A binder for this site on the acyl carrier protein from Fulvivirga faces a mixed chemical problem: exposed leucine, methionine and valine side chains lie among charged groups, most of them acidic. Covering the greasy parts risks stripping water from the charges beside them. All structures and binding effects here are computed, and none has been measured.

Target sequence: MSATKANYLDEVKNILTDVGIESTSITEDSNLARDLGLDSLDLTDLMMRLEVKFGIQVNDLDAQQLATVEDVVNYLDKNLG

Starting design, an 85-residue helical minibinder: SAYLASLSPGDRRVALIIMALMQPYDDPLRRLMKADLAKFLAENPGAGAQEISDKIVEIKESYRPQLRKIDAMLDRIEATLKALQ

Backbone model:
């Protein structure tokens, strides 16, 4: 994992704790809904926090494809560099 | 789901149509929540990180009753489809 991706992983973990997920439960492979238990409002909460933190907009199509923590990290890496 | 995979092709098509009619619950709630946050940020340009975090929680919880209604509807649909098997 690149240093840039490692930084995004830490940021995503911090945001997930703000959503209410215990940080020790989070791995790259964690499925947001199935493993971390996020419902649709929690997923929107997460996306809003990402948008505010990074100054981006995550459209509905992209949001539907972000199933795992790694998917979110890769999305940030691709769109922010 | 495993339940949908157990249905005949005709029953699965009906189930998918019903779920598609119920599917917009994610999109409308997401749009409403984002609009509420955008309004808050426009009205409070000096808001700090904790204030924004608290507002996001408030917005999320304001839509919780609607999600419960949607979940209850989906539970009834699933139970109905199981009864058809």
């Amino acid at each position: 994992m690149s240093a840039t991706k490692a930084n995004y992983l830490d940021e995503v973990k911090n945001i997930l704790t703000d959503v209410g997920i215990e940080s020790t439960s989070i791995t790259e492979d964690s499925n947001l809904a199935r493993d971390l238990g996020l419902d649709s409002l929690d997923l929107t909460d997460l996306m809003m926090r990402l948008e505010v933190k990074f100054g981006i907009q995550v459209n509905d199509l992209d949001a539907q494809q972000l199933a795992t923590v790694e998917d979110v990290v890769n999305y940030l890496d691709k769109n922010l560099g | 789901s495993a339940y949908l995979a157990s249905l005949s092709p005709g029953d699965r098509r009906v189930a998918l149509i019903i779920m598609a009619l119920m599917q917009p619950y994610d999109d409308p709630l997401r749009r409403l929540m984002k609009a509420d946050l955008a309004k808050f940020l426009a009205e409070n340009p000096g808001a700090g990180a904790q204030e924004i975090s608290d507002k996001i929680v408030e917005i999320k919880e304001s839509y919780r009753p609607q999600l419960r209604k949607i979940d209850a509807m989906l539970d009834r649909i699933e139970a109905t489809l199981k009864a058809l098997q």

Swaps always refer to the binder. Each trial builds on, and is compared with, the best design so far.

Trial 1 is Arg30→Tyr/Lys34→Met/Leu41→Phe/Ile56→Val. On helix 2, Arg30 pairs with target Glu51 and Asp60, Lys34 pairs with Glu51, and Leu41 grazes target Val52. On helix 3, Ile56 rests against target Asp45, Met48 and Arg49. Predicted binding is much weaker, with no reliable placement of the binder. Removing positive charge opposite acidic residues is a plausible cause.

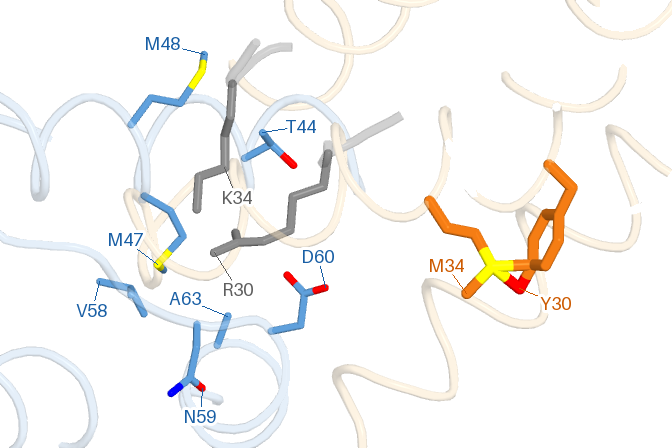
Arg30→Tyr and Lys34→Met overlaid on the earlier pose near target Met48 and Asp60, with old side chains gray, new ones orange and target residues blue. Each close-up shows one of several predicted models, with close polar atoms joined by dashes; only those that persist from model to model count as bonds in the text.

Trial 2, Arg30→Gln/Arg31→Leu/Ser53→Leu/Lys60→Ser, changes Arg30 again, along with Arg31's salt bridge to target Asp60, Ser53's hydrogen bonds to target Arg49 and Lys60's bridges to target Asp42 and Asp45. The predicted effect is strongly negative. No dependable pose emerges, probably because both helices lose charge pairing.

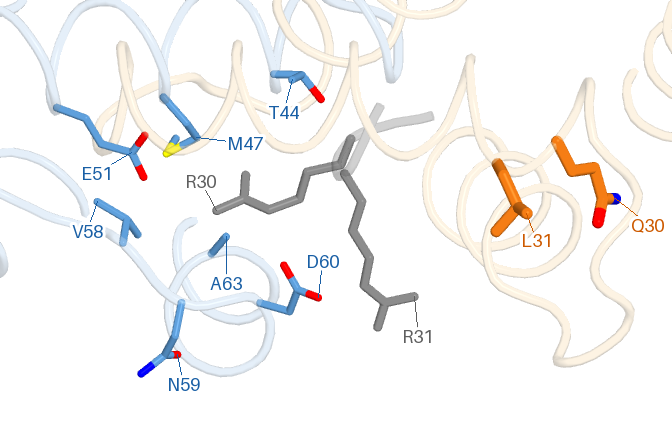
Arg30→Gln and Arg31→Leu overlaid on the earlier pose near target Glu51 and Asp60.

Trial 3 makes Asp27→His/Met33→Arg/Ile52→Arg/Lys60→Leu. Besides the bridging Lys60, it replaces Asp27, which skims target Asp60 and Gln64; Met33, which covers target Leu41, Thr44 and Met48; and Ile52, which meets target Val52. Predicted affinity is far lower and the docking is uncertain. The chemistry looks reversed, with charges facing hydrocarbon and leucine facing acids.

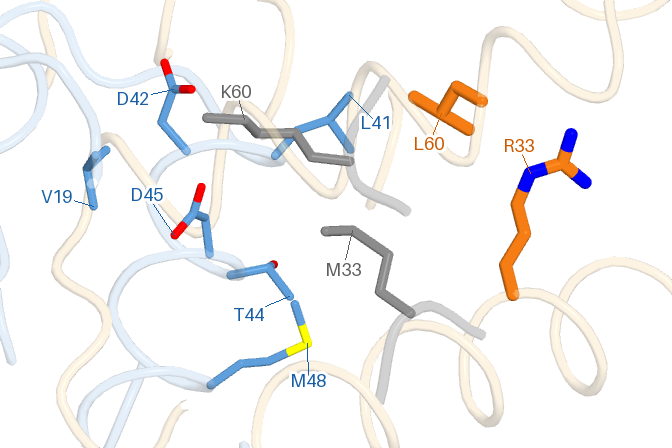
Met33→Arg and Lys60→Leu overlaid on the earlier pose near target Asp45 and Met48.

In trial 4, Leu41→Met/Ile56→Trp/Lys60→Arg/Leu67→Tyr alters the light contact with target Val52, the residues flanking target Asp45, and Leu67, which lies against target Asp39 and Leu41. Binding is predicted to be much weaker. The binder shifts: Trp56 hydrogen-bonds to target Asp45 and Tyr67 reaches Ser40, but Arg60 no longer pairs with Asp42 and approaches the like-charged Arg49. The added bulk may push the helices out of position.

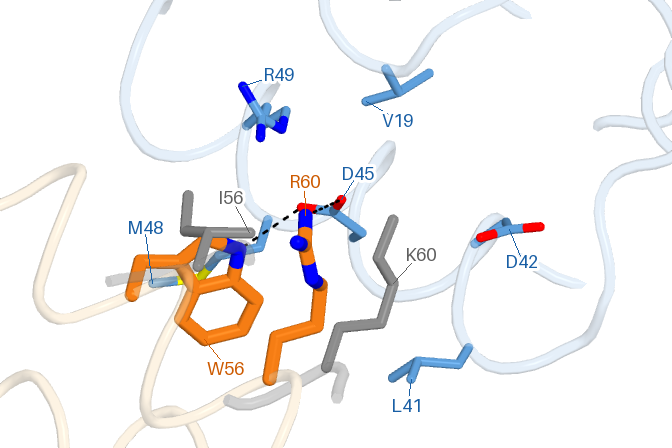
Lys60→Arg and Ile56→Trp beside target Asp42, Asp45, Met48 and Arg49.

Trial 5 is Lys34→Met/Leu37→Gln/Lys60→Tyr/Leu67→Met. The lysines form salt bridges, while Leu37 and Leu67 cover target Met48 and Leu41, respectively. The predicted effect is heavily negative, leaving no trustworthy pose. Neutralizing both lysines could explain it, though Gln37 also offers a methionine poorer company.

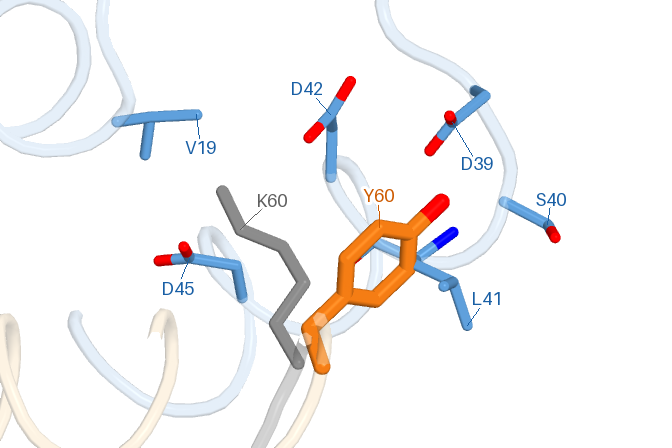
Lys60→Tyr overlaid on the earlier pose near target Asp42 and Asp45.

Trial 6, Met22→Arg/Ala83→Gly, changes residues on helices 2 and 3 that have no lasting contact with the target. Predicted binding is stronger, and both swaps are carried forward. Arg22 only brushes target Ser40, and Gly83 makes no steady contact. Elsewhere, binder Tyr3, Gln23 and Asp27 settle against target Arg34, Gln64 and Asp60, respectively, while binder Arg64 releases Asp42. Extra positive charge may suit this acidic target, but neither swap is tested alone.

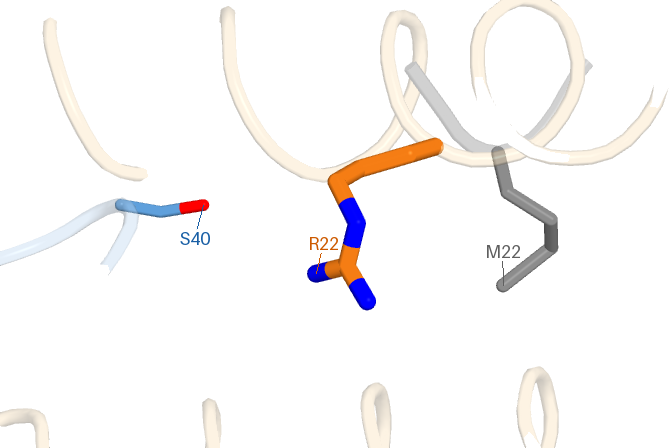
Met22→Arg near target Ser40, with the old binder overlaid on the new pose.

Trial 7 makes Tyr25→Lys/Asp71→Asn, also at positions without persistent target contacts. Predicted affinity is lower. Lys25 makes a backbone hydrogen bond with target Gln64, but binder Asp26 loses its bond to target Ser40, and the new Tyr3 and Gln23 contacts disappear. Adding positive charge is apparently not enough.

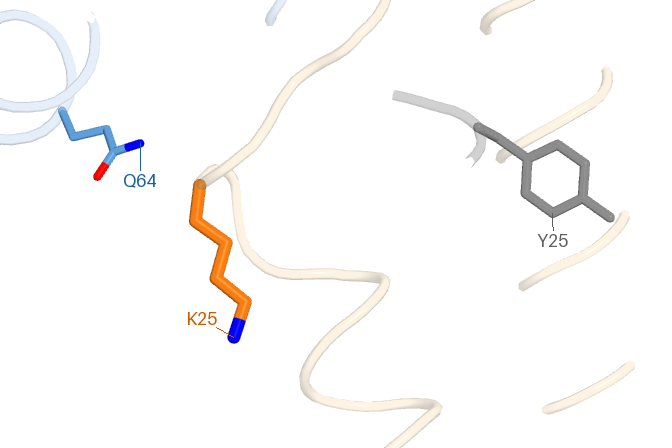
Tyr25→Lys near target Gln64, with the old binder overlaid on the new pose.

Trial 8, Tyr3→Trp/Tyr25→Lys, pairs the same lysine with a change to the helix 1 ring that leans on target Arg34. The predicted effect is negative. Trp3 finds no stable partner, Lys25 skims target Asp60 and Gln64, and the Gln23 and Asp26 contacts vanish again. Lys25 is the shared suspect, perhaps because tyrosine supports this end of helix 2.

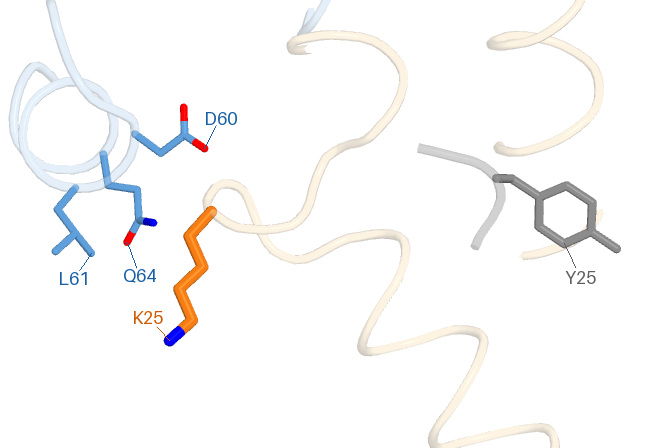
Tyr25→Lys near target Asp60 and Gln64, with the old binder overlaid on the new pose.

In trial 9, Ile56→Val/Lys60→Pro replaces the neighbors that span target Leu41, Asp42, Asp45, Met48 and Arg49. Predicted binding is far weaker, with no credible docking. Proline removes the salt bridges and probably disrupts helix 3, obscuring any effect of the smaller valine.

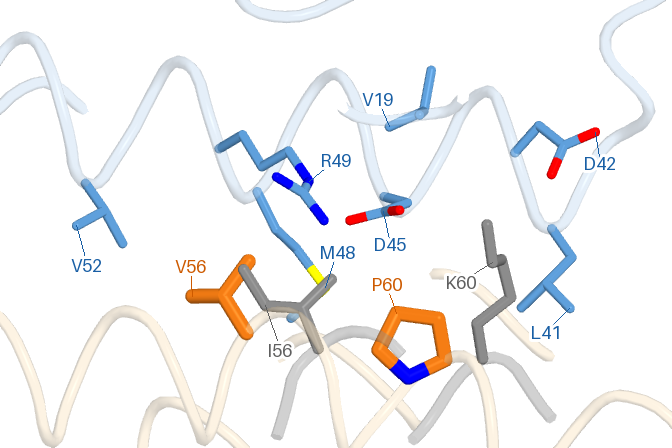
Lys60→Pro and Ile56→Val beside target Asp42, Asp45 and Met48.

Trial 10 is Met33→Gln/Lys34→Val. Both originals touch target Met48, and Lys34 also bonds to target Glu51 and the Val58 backbone. Predicted affinity is much lower. The binder takes a different pose, with Val34 against target Leu41 and Gln33 barely reaching Asp39 and Leu41. The original pair likely holds helix 2 in register.

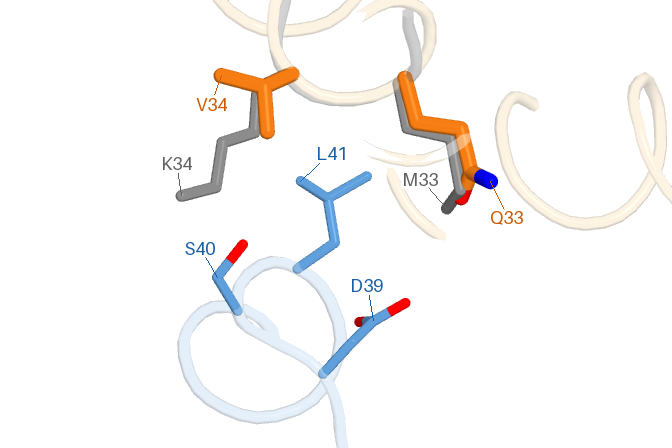
Lys34→Val and Met33→Gln near target Asp39 and Leu41, with the old binder overlaid on the new pose.

Trial 11, Asp27→Glu/Arg31→Trp, changes the residues facing target Asp60; Asp27 also hydrogen-bonds to target Gln64. Predicted binding is about the same, and the swaps are not kept. Glu27 remains near the like-charged Asp60, and Trp31 has no steady partner. The Arg31 bridge seems dispensable, perhaps because binder Arg30 serves the same acid.

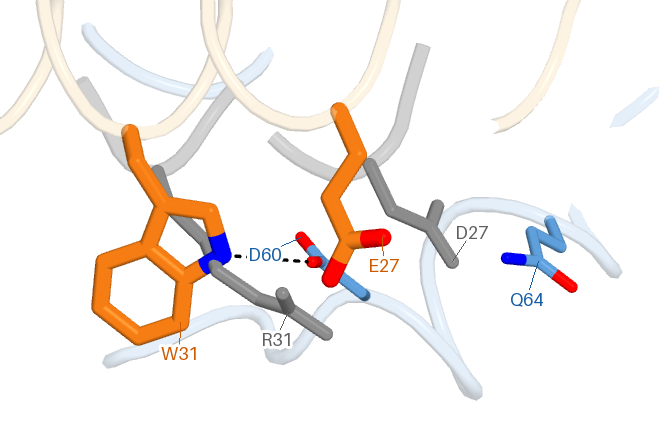
Asp27→Glu and Arg31→Trp near target Asp60 and Gln64.

Trial 12 makes Lys34→Met/Ser53→Trp/Lys60→Arg/Arg64→Phe. In order, the originals bond to target Glu51, Arg49, the Asp42 and Asp45 pair, and Asp39. The predicted effect is sharply negative, and the binder cannot be placed reliably. Lost charge and added bulk may both contribute.

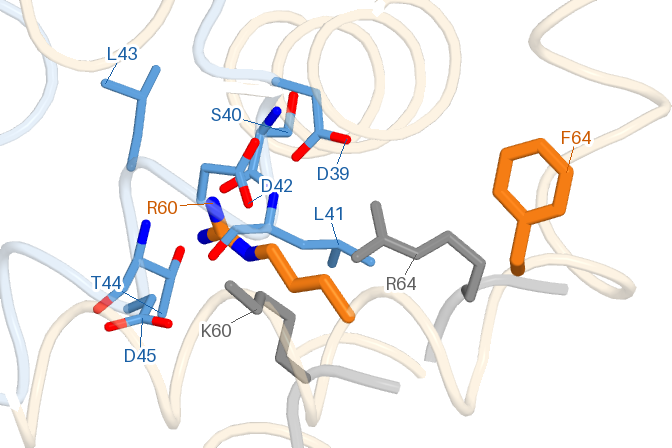
Lys60→Arg and Arg64→Phe overlaid on the earlier pose near target Asp39, Asp42 and Asp45.

In trial 13, Arg31→Ile/Ile52→Leu changes the residues meeting target Asp60 and Val52. Predicted affinity is essentially unchanged, so neither swap stays. Ile31 drops the bridge, while Leu52 still covers the valine, suggesting that either aliphatic shape fits there.

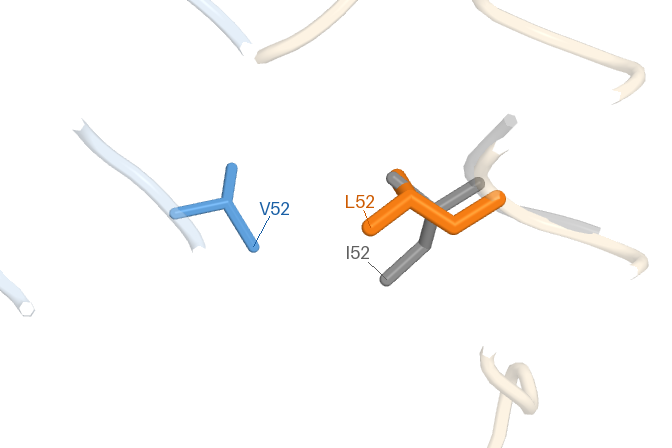
Ile52→Leu beside target Val52.

Trial 14 is Ser1→Asp/Asp26→Ser/Arg31→Lys/Arg64→Leu. Ser1 has no regular partner, Asp26 bonds to target Ser40, Arg31 pairs with target Asp60, and Arg64 touches target Asp39 and Leu41. The predicted effect is neutral, and nothing is adopted. Asp1 and Ser26 graze target Arg34 and Ser40, Lys31 keeps its bridge, and Leu64 retains only the Leu41 contact. Nonpolar cover may be enough at position 64.

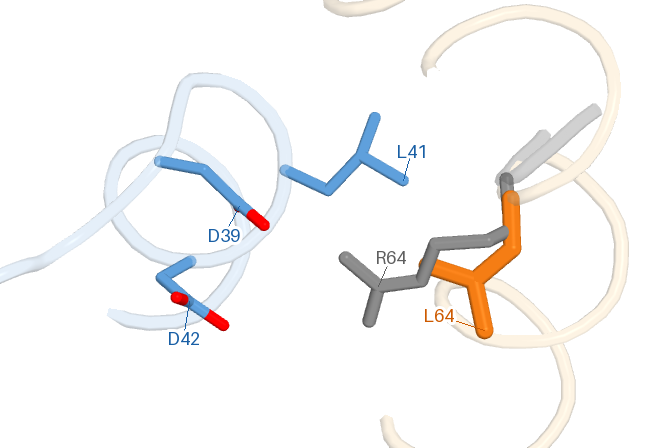
Arg64→Leu beside target Asp39, Leu41 and Asp42.

Trial 15 makes Tyr3→Trp/Val14→Thr/Pro28→Glu/Asp71→Asn. Only Tyr3 consistently touches the target, at Arg34. Predicted affinity is higher, and all four swaps are carried forward. Trp3 now lies against that arginine, the other three stay out of contact, and binder Arg31 and Met33 let go of target Asp60 and Leu41. The contacts do not explain the gain, though replacing proline might steady helix 2. The presence of Trp3 and Asn71 here adds to the suspicion of Lys25 in trials 7 and 8.

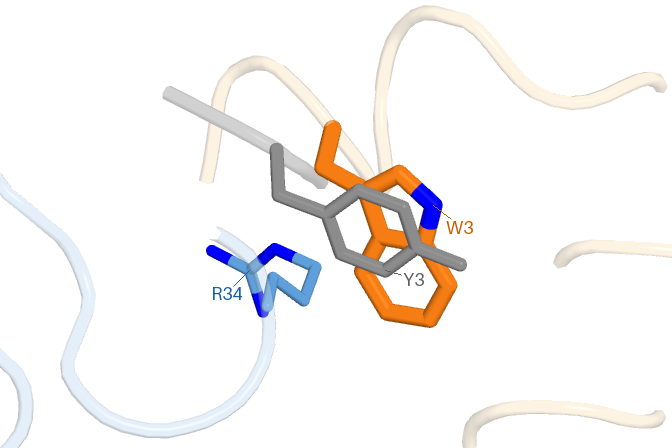
Tyr3→Trp beside target Arg34.

Trial 16, Asp26→Pro/Arg64→Glu, changes the partners of target Ser40 and Asp39. Binding is predicted to be far weaker. Pro26 hardly reaches the serine, and Glu64 keeps only the contact with target Leu41. Since serine and leucine are tolerated at these positions, backbone strain or repulsion from the target's acids is likelier than the lost bonds alone.

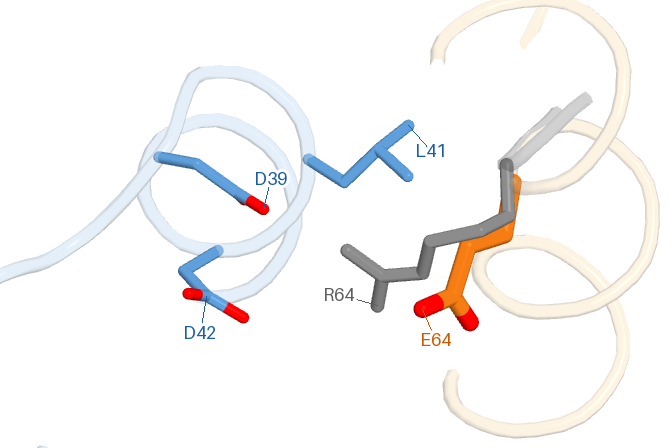
Arg64→Glu beside target Asp39, Leu41 and Asp42.

Trial 17 is Asp26→Gly/Leu37→Arg, at the residues touching target Ser40 and Met48. The predicted effect is strongly negative. Gly26 loses the hydrogen bond, although Arg37 still touches target Met48, bonds to its backbone and pairs with Glu51. Glycine may loosen the helix, or burying arginine may cost more than its bonds repay.

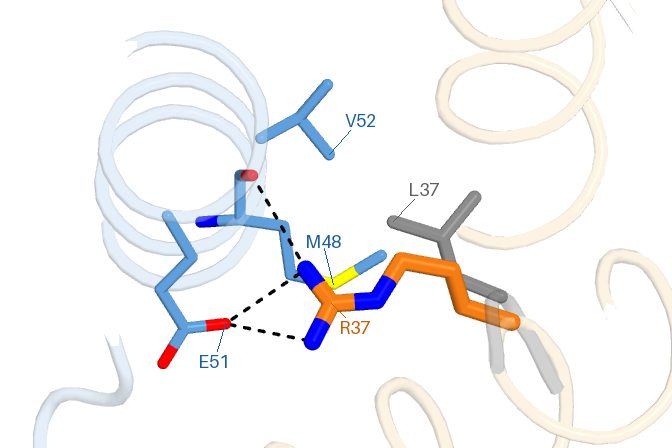
Leu37→Arg beside target Met48, Glu51 and Val52.

In trial 18, Leu41→Val/Arg64→Lys shortens the residue grazing target Val52 and the one pairing with target Asp39. Predicted binding holds about level, and the swaps are left behind. Val41 falls out of contact and Lys64 covers target Leu41 without a bridge, again suggesting that the Asp39 pairing is optional.

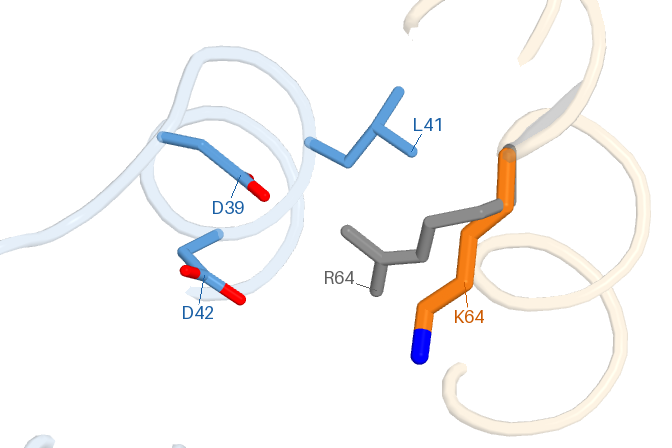
Arg64→Lys beside target Asp39, Leu41 and Asp42.

Trial 19 makes Trp3→Phe/Met33→Leu/Leu37→Val/Tyr63→Leu. Trp3 meets target Arg34, Met33 and Leu37 cover target Met48, and Tyr63 covers target Leu41. Predicted affinity is much lower. Phe3 scarcely reaches the arginine, yet the other three keep their partners. Smaller or differently branched side chains may fit less snugly, although the contacts cannot identify which matters.

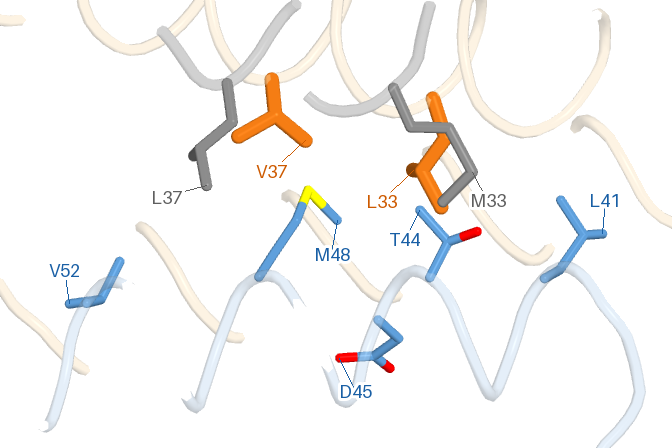
Met33→Leu and Leu37→Val beside target Thr44 and Met48.

The best design overall comes from trial 15. It carries Tyr3→Trp/Val14→Thr/Met22→Arg/Pro28→Glu/Asp71→Asn/Ala83→Gly, has a confidently modelled interface and is predicted to bind far more strongly than the start.

Final sequence: SAWLASLSPGDRRTALIIMALRQPYDDELRRLMKADLAKFLAENPGAGAQEISDKIVEIKESYRPQLRKINAMLDRIEATLKGLQ

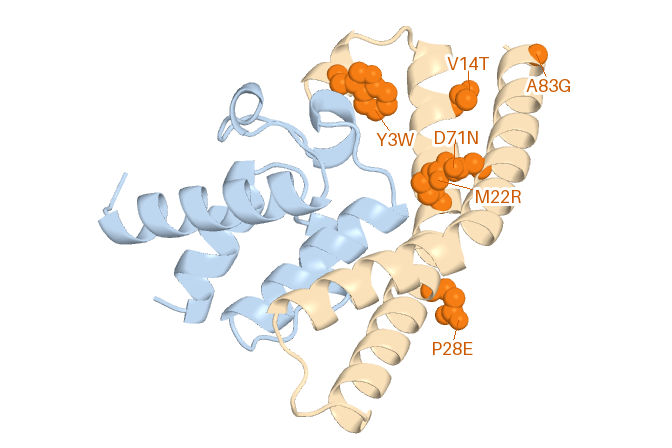
The whole final complex, with the target pale blue, the binder pale orange and side chains that differ from the start as orange spheres.

The predictions favor a close-fitting nonpolar center: binder Met33, Leu37 and Ile56 over target Met48, isoleucine or leucine at 52 against target Val52, and Tyr63 and Leu67 over target Leu41. Around it, they favor binder Arg30 facing target Asp60, Lys34 facing Glu51, Lys60 between Asp42 and Asp45, and a small polar Ser53 by Arg49. Binder position 31 is permissive, and position 64 accepts arginine, lysine or leucine.

Since every trial combines swaps, the warnings are inferences too. The predictions argue against stripping the charges at binder positions 30, 34 and 60, and against crowding the center or making it polar. They also disfavor lysine at 25, an acid at 64, glycine or proline at 26, and proline at 60.